The target was a plasmid stabilization protein from Niveispirillum.

Target sequence: MPIAMKVVWRPAALADLSRLISHIAMDNPSAAARLSRRLRQAAENLPIFPYKGRVGAIPDTRELVTVQPYIIVYKVVPDENSLDVLRVWHAAQSRQEVD

Starting minibinder: EEEERRVRREIRRYVRELLRIIKEAFHNSGLPEEDIRDLLVFLRFLWKSVPPREDDEEYEEEAEELEEFLEYLLSD

Folding the sequences together gives this model.
């Protein structure tokens, strides 16, 4: 029985991920390949430092922003020994307003 | 339950689109082998994350096709 925290991708997060990767792949399959790896690895590495992400806009969530312009919204669920990925958001609209 | 079923079908649609894109890129020599491998690993990840219900004959056919393609590419 593993004692390490497991990463659980909830259905909405899987849908977010599949949609964004597919749309990118239509025009740039290489970029899609690299992004798919970066996003999965970033989420799968979160158990090493579960609270690395900033406090999220949704209560009891955190936001990992290391794979710009994407935000991984997740929740640490101690009772289940899991880290649940809830959404993968695109923040590009906000980035253009930050100098 | 019904919302989850819709999400499952949506994900599988995108998996099929990605597989088509990969096959075209492979036949046209349009992608490095590393990128093809990354996308195939991603497809397998998505596919395994949305398992079929017992009456999903189309799923079994698609899974077999995906596994055969993966086996072909990764055997190199």
């Amino acid at each position: 029985m593993p004692i390490a925290m497991k990463v659980v991708w909830r259905p909405a997060a899987l849908a977010d991920l599949s949609r964004l990767i597919s749309h990118i792949a239509m025009d740039n399959p290489s970029a899609a390949a690299r992004l798919s790896r970066r996003l999965r690895q970033a989420a799968e590495n979160l158990p090493i430092f579960p609270y690395k992400g900033r406090v999220g806009a949704i209560p009891d969530t955190r936001e990992l922003v290391t794979v710009q312009p994407y935000i991984i919204v997740y929740k640490v669920v101690p009772d289940e020994n899991s880290l649940d990925v809830l959404r993968v958001w695109h923040a590009a609209q906000s980035r253009q307003e930050v100098d | 339950e019904e919302e989850e079923r819709r999400v499952r079908r949506e994900i599988r649609r995108y998996v099929r689109e990605l597989l088509r894109i990969i096959k075209e890129a492979f036949h046209n020599s349009g992608l490095p082998e590393e990128d093809i491998r990354d996308l195939l690993v991603f497809l397998r990840f998505l596919w395994k994350s949305v398992p079929p219900r017992e009456d999903d004959e189309e799923y079994e056919e698609e899974a077999e096709e995906l596994e055969e393609f993966l086996e072909y590419l990764l055997s190199d």

All structures and effects on binding were inferred from computed models of the complex, and none was measured.

The first variant combined Asp35Val and Phe42Asp in the binder's second helix and was expected to reduce affinity sharply. In the parent, Asp35 hydrogen-bonded to target Ser30, while Phe42 lay against target Leu17, Ile21, Ser36 and Arg40. The variant could not be placed reliably on the target, so neither substitution could be singled out.

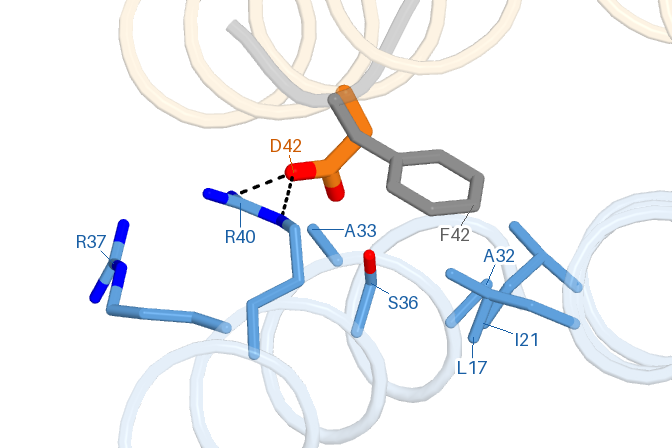
Phe42Asp near target Leu17, Ile21 and Arg40, with the old side chain gray, the new one orange and target residues blue. The close-ups each come from a single predicted structure, whose polar contacts are dashed; the discussion ignores those that don't recur across predictions.

Ile11Met, Glu17Met, Leu31Phe and Phe42Glu together lowered predicted affinity. Binder Glu42 hydrogen-bonded to target Ser36 and formed a salt bridge with Arg40, but left Leu17 and Ile21. Target Ser30 also lost its contact with binder position 31 and its hydrogen bond to Asp35. These losses may have outweighed the new polar interactions.

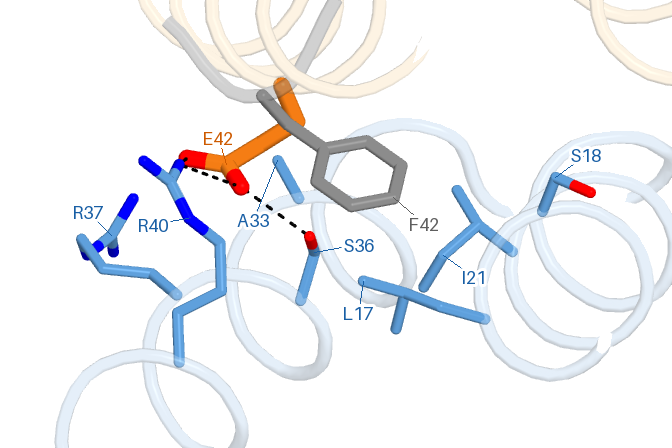
Phe42Glu beside target Ile21, Ser36 and Arg40.

Pairing Glu34Lys with Leu46Glu was expected to reduce affinity. Binder position 34 had little contact either way. Glu46 hydrogen-bonded to target Ser18, which the leucine had rested against, and reached Leu14. Meanwhile, binder Leu18 lost its hold on target Ile21 and Ser22, suggesting that the new charge disturbed nearby packing.

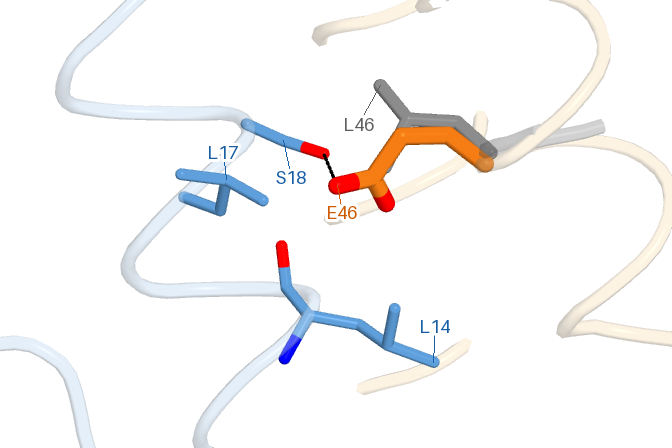
Leu46Glu with target Leu14, Leu17 and Ser18.

With Asp38Val, Leu39Trp and Phe45Ile, predicted affinity fell steeply. The tryptophan extended beyond target Ala32 and Ala33 to Ile21, Ala25 and Pro29. However, valine could not keep the salt bridge to target Arg37, and isoleucine gave up the phenylalanine's contacts with target Trp9 and Leu14. Extra contact in one place apparently could not repay losses elsewhere.

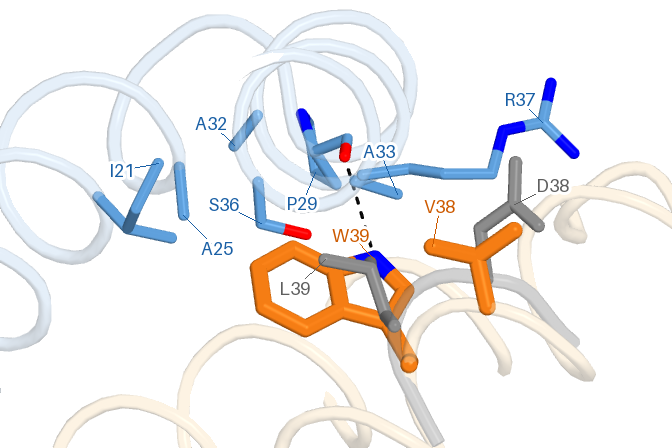
Leu39Trp and Asp38Val among target Ile21, Pro29, Ala33 and Arg37.

Phe42Leu and Leu46Arg were expected to reduce affinity greatly. The parent's residues had covered target Leu17, Ser18 and Ile21, among others. A long, charged arginine might fit poorly on this largely nonpolar patch, but no dependable model of the complex emerged to check that idea.

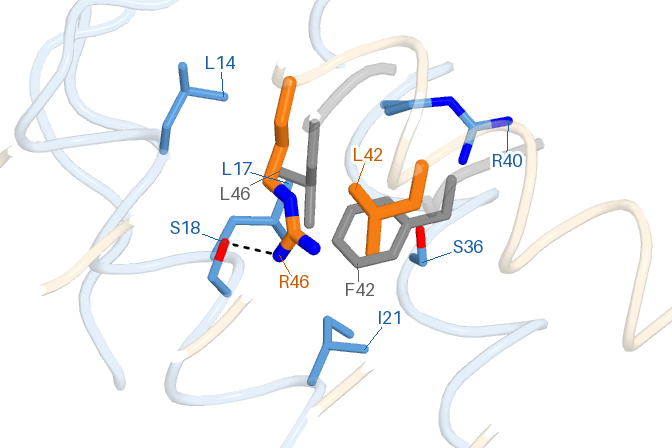
Phe42Leu and Leu46Arg near target Leu17, Ser18 and Ile21.

Val7Asp and Tyr14Asn, in the binder's first helix, were expected to enhance affinity, and this variant became the parent. Asp7 kept contact with target Pro11 and added Ala12 and Ala15. Where the tyrosine had spanned target Ser18, Arg19 and Ser22, with a backbone hydrogen bond to Ser22, asparagine hydrogen-bonded to both serines. A compact amide plausibly suited these small hydroxyl side chains.

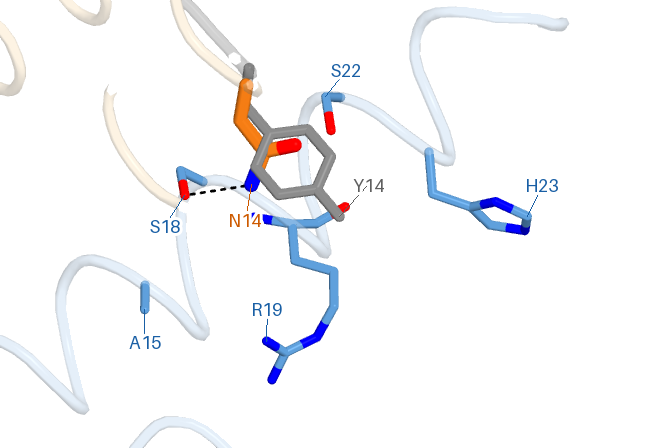
Tyr14Asn facing target Ser18, Arg19 and Ser22.

Asp35Glu with Ser75Ala left predicted affinity essentially unchanged, so the parent was retained. The longer acid preserved the hydrogen bond to target Ser30 and the salt bridge to Arg34, while binder position 75 stayed off the interface.

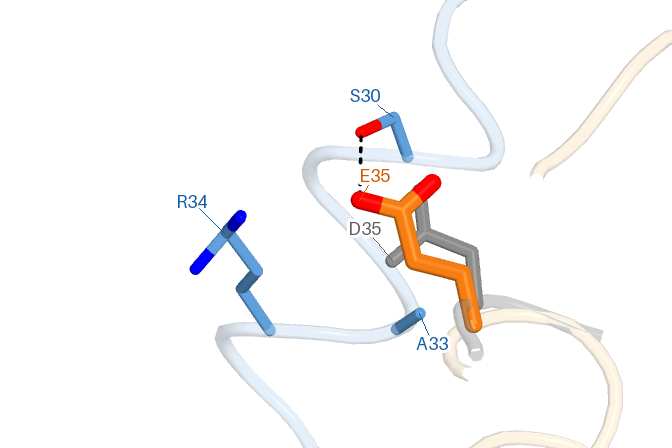
Asp35Glu beside target Ser30, Ala33 and Arg34.

For Asp7Leu and Phe45Arg, the prediction was a large loss of affinity. Leucine no longer reached target Ala15. Arginine replaced a ring that had nestled against target Trp9, Leu14 and Arg40, and put its positive charge near that same Arg40, probably adding repulsion to lost hydrophobic contact.

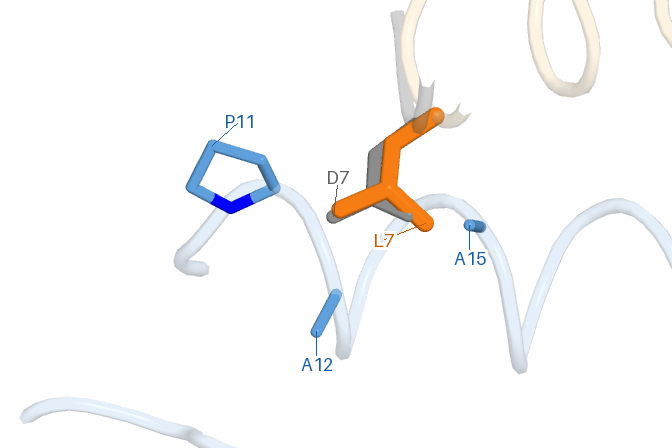
Asp7Leu with target Pro11, Ala12 and Ala15.

A variant carrying Asn14Leu, Leu18Tyr, Leu31Tyr and Asp38Asn was expected to bind far more weakly. It removed the amide bonded to target Ser18 and Ser22 and the charge paired with Arg37, and enlarged the side chains facing target Ile21 and Pro29. Its binding mode was too uncertain to show which change mattered.

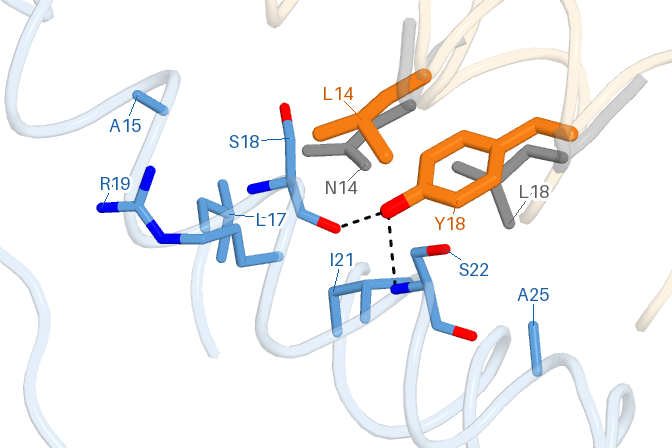
Leu18Tyr and Asn14Leu near target Ser18, Ile21 and Ser22.

Asp7Pro, Asp35Asn, Phe42Leu and Phe45Tyr reduced modelled affinity. Proline retained only target Pro11, and neutral asparagine kept the bond to target Ser30 without the salt bridge to Arg34. Binder positions 42 and 45 held their hydrophobic partners, but both withdrew from target Arg40. Several modest losses may have accumulated.

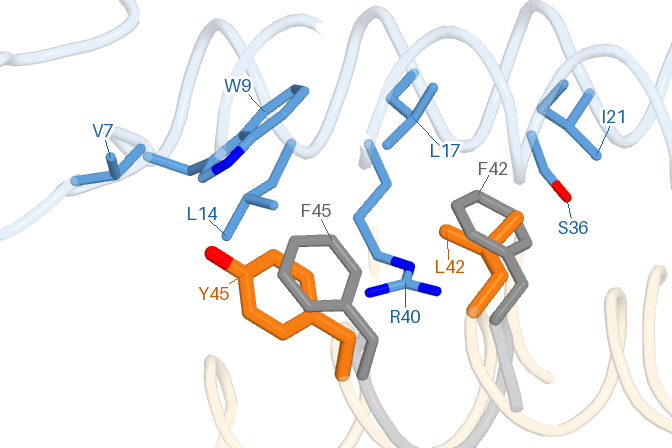
Phe42Leu and Phe45Tyr among target Trp9, Leu14, Leu17 and Arg40.

Ile11Ala and Phe42Thr made little difference to expected affinity and were not kept. Alanine lost target Ala15, and binder Asn14 lost target Ser22. Threonine exchanged the ring's contacts with target Leu17 and Ile21 for hydrogen bonds to Ser36 and Arg40, so an aromatic residue appeared dispensable here.

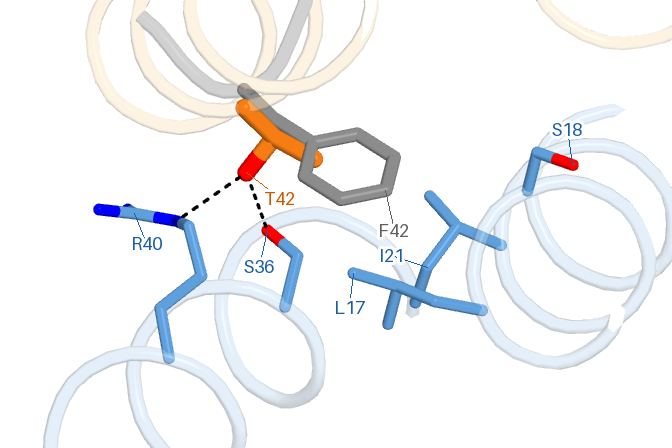
Phe42Thr beside target Leu17, Ser36 and Arg40.

Introducing Glu10Gln, Asn14Leu and Leu18Ile was expected to reduce affinity. Glutamine turned a salt bridge with target Arg19 into a hydrogen bond, leucine could not hydrogen-bond to target Ser18 or Ser22, and isoleucine missed target Ile21. Even the conservative substitutions thus gave something up.

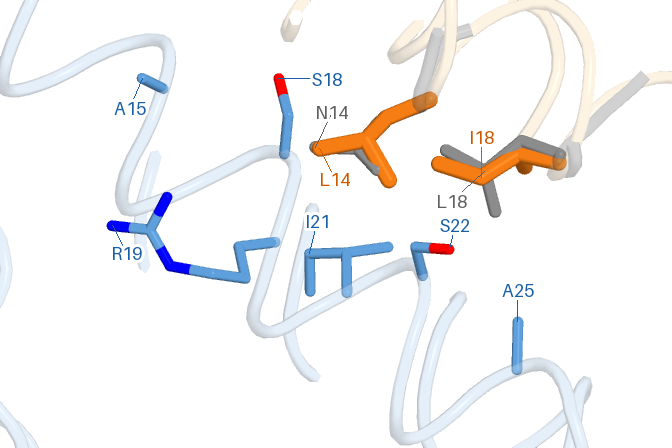
Asn14Leu and Leu18Ile facing target Ser18, Ile21 and Ser22.

Asn14Glu plus Leu18Ser brought a steep drop in predicted affinity. Glutamate only grazed the surface where asparagine had hydrogen-bonded. Serine bonded to the backbone of target Ser18 but abandoned Ile21 and Ser22. The binder shifted, taking its Glu4 and Asp7 off target Pro11, which suggested that the replaced pair had helped seat the first helix.

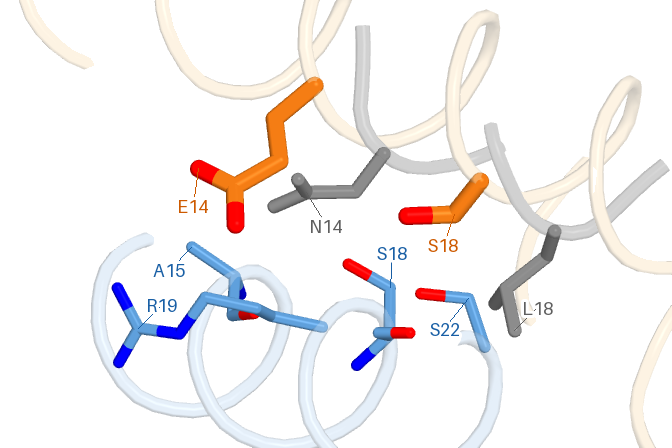
Asn14Glu and Leu18Ser near target Ser18 and Ser22, with the old binder overlaid on the new pose.

Val41Arg, Phe42Thr, Phe45Leu and Glu67Lys were together expected to enhance affinity and were carried forward. Threonine again hydrogen-bonded to target Ser36 and Arg40, while leucine preserved contact with target Trp9, Leu14 and Arg40. Arginine leaned on target Arg40, which valine had only brushed, and binder Asp38 gained a backbone hydrogen bond to it. Binder Lys67 made no lasting contact. Fuller engagement of target Arg40 may explain the gain, though no substitution was isolated.

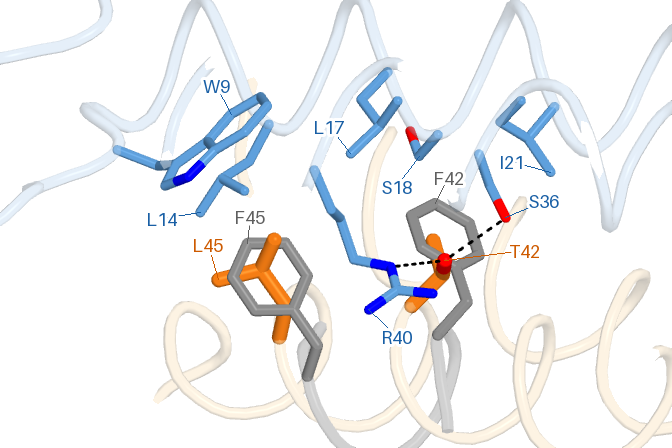
Phe42Thr and Phe45Leu with target Trp9, Leu14, Ser36 and Arg40.

On this parent, Glu10Ala, Asp35Glu and Leu46Ile lowered expected affinity. Alanine removed the salt bridge to target Arg19, and isoleucine lost target Leu14. Since Asp35Glu had been tolerated earlier and here added a salt bridge to target Arg34, the other substitutions were the likelier causes.

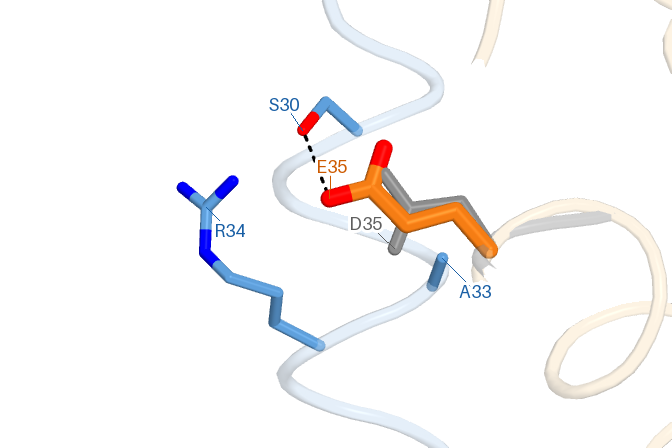
Asp35Glu near target Ser30, Ala33 and Arg34.

Asp7Ala, Glu10Leu and Leu45Tyr were predicted to weaken binding. Tyrosine gained a hydrogen bond to target Trp9 but, as before, did not contact Arg40. Alanine lost target Ala15, and leucine could not pair with target Arg19. The new bond was apparently insufficient compensation.

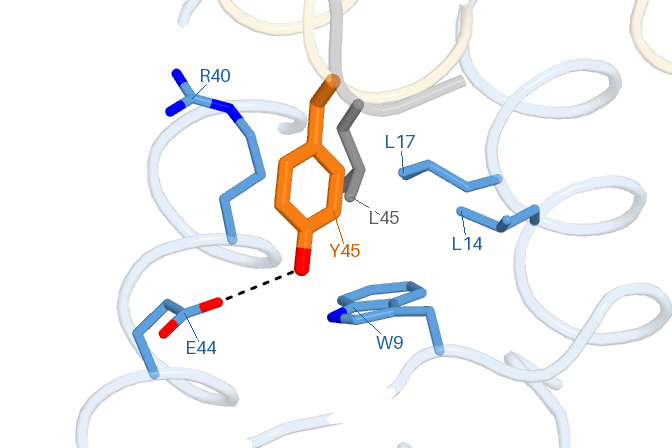
Leu45Tyr beside target Trp9, Leu14 and Arg40.

Combining Glu4Thr, Arg8Gln and Leu66Val enhanced predicted affinity, making this variant the parent. Threonine met target Pro11 as glutamate had, and neither of the other new residues touched the target consistently. Target Arg40 lost its backbone hydrogen bond with binder Asp38 and lay close to the like charge of binder Arg41. The contacts did not explain the improvement.

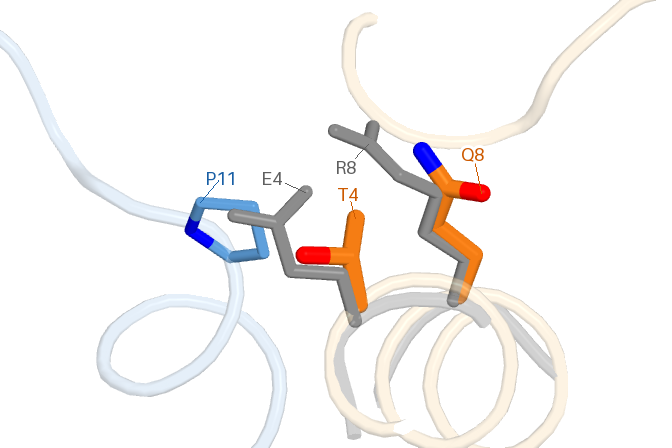
Glu4Thr and Arg8Gln near target Pro11.

Asp35Ser, Asp38Trp and Leu45Val were expected to reduce affinity substantially. Serine lost the hydrogen bond to target Ser30, tryptophan eliminated salt bridges to target Arg37 and Arg40, and valine fell short of target Trp9. Binder Arg41 and Thr42 also let go of target Arg40, apparently loosening much of the second helix.

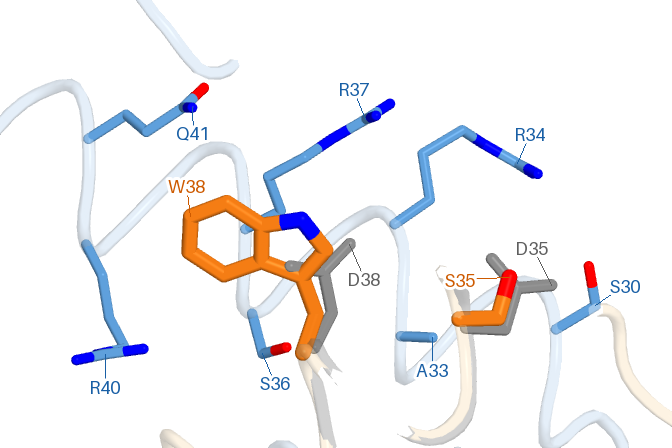
Asp38Trp and Asp35Ser among target Ser30, Arg37 and Arg40.

The best design overall therefore carried Glu4Thr, Val7Asp, Arg8Gln, Tyr14Asn, Val41Arg, Phe42Thr, Phe45Leu, Leu66Val and Glu67Lys. Its interface was modelled with confidence, and its expected affinity was far above that of the starting binder.

Final sequence: EEETRRDQREIRRNVRELLRIIKEAFHNSGLPEEDIRDLLRTLRLLWKSVPPREDDEEYEEEAEEVKEFLEYLLSD

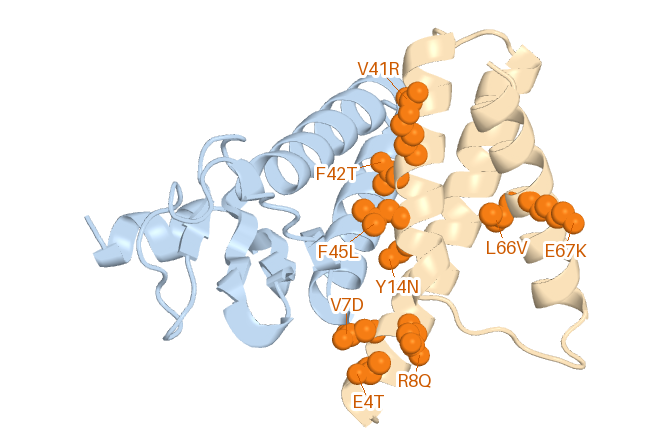
The final complex, with the target pale blue, the binder pale orange and side chains that differ from the start as orange spheres.

Along the binder's first helix, the predictions favored Asp7 against target Pro11, Ala12 and Ala15, an acid at position 10 for target Arg19, and a small amide at 14 for target Ser18 and Ser22. Hydrophobic binder residues 11, 18, 21, 31 and 39 covered patches from target Leu14 to Ala33. Along the second helix, they favored an acid at 35 for target Ser30, aspartate at 38 for target Arg37 and Arg40, threonine at 42 for target Ser36 and Arg40, and leucines at 45 and 46 for the patch formed by target Trp9, Leu14 and Leu17.

Because substitutions came in groups, these preferences remained inferences. The predictions disfavored variants that removed the binder's acids at 10, 35 or 38, replaced its Asn14 or Leu18, put a charge at 45 or 46 or an acid at 42, or used valine, isoleucine or tyrosine at 45.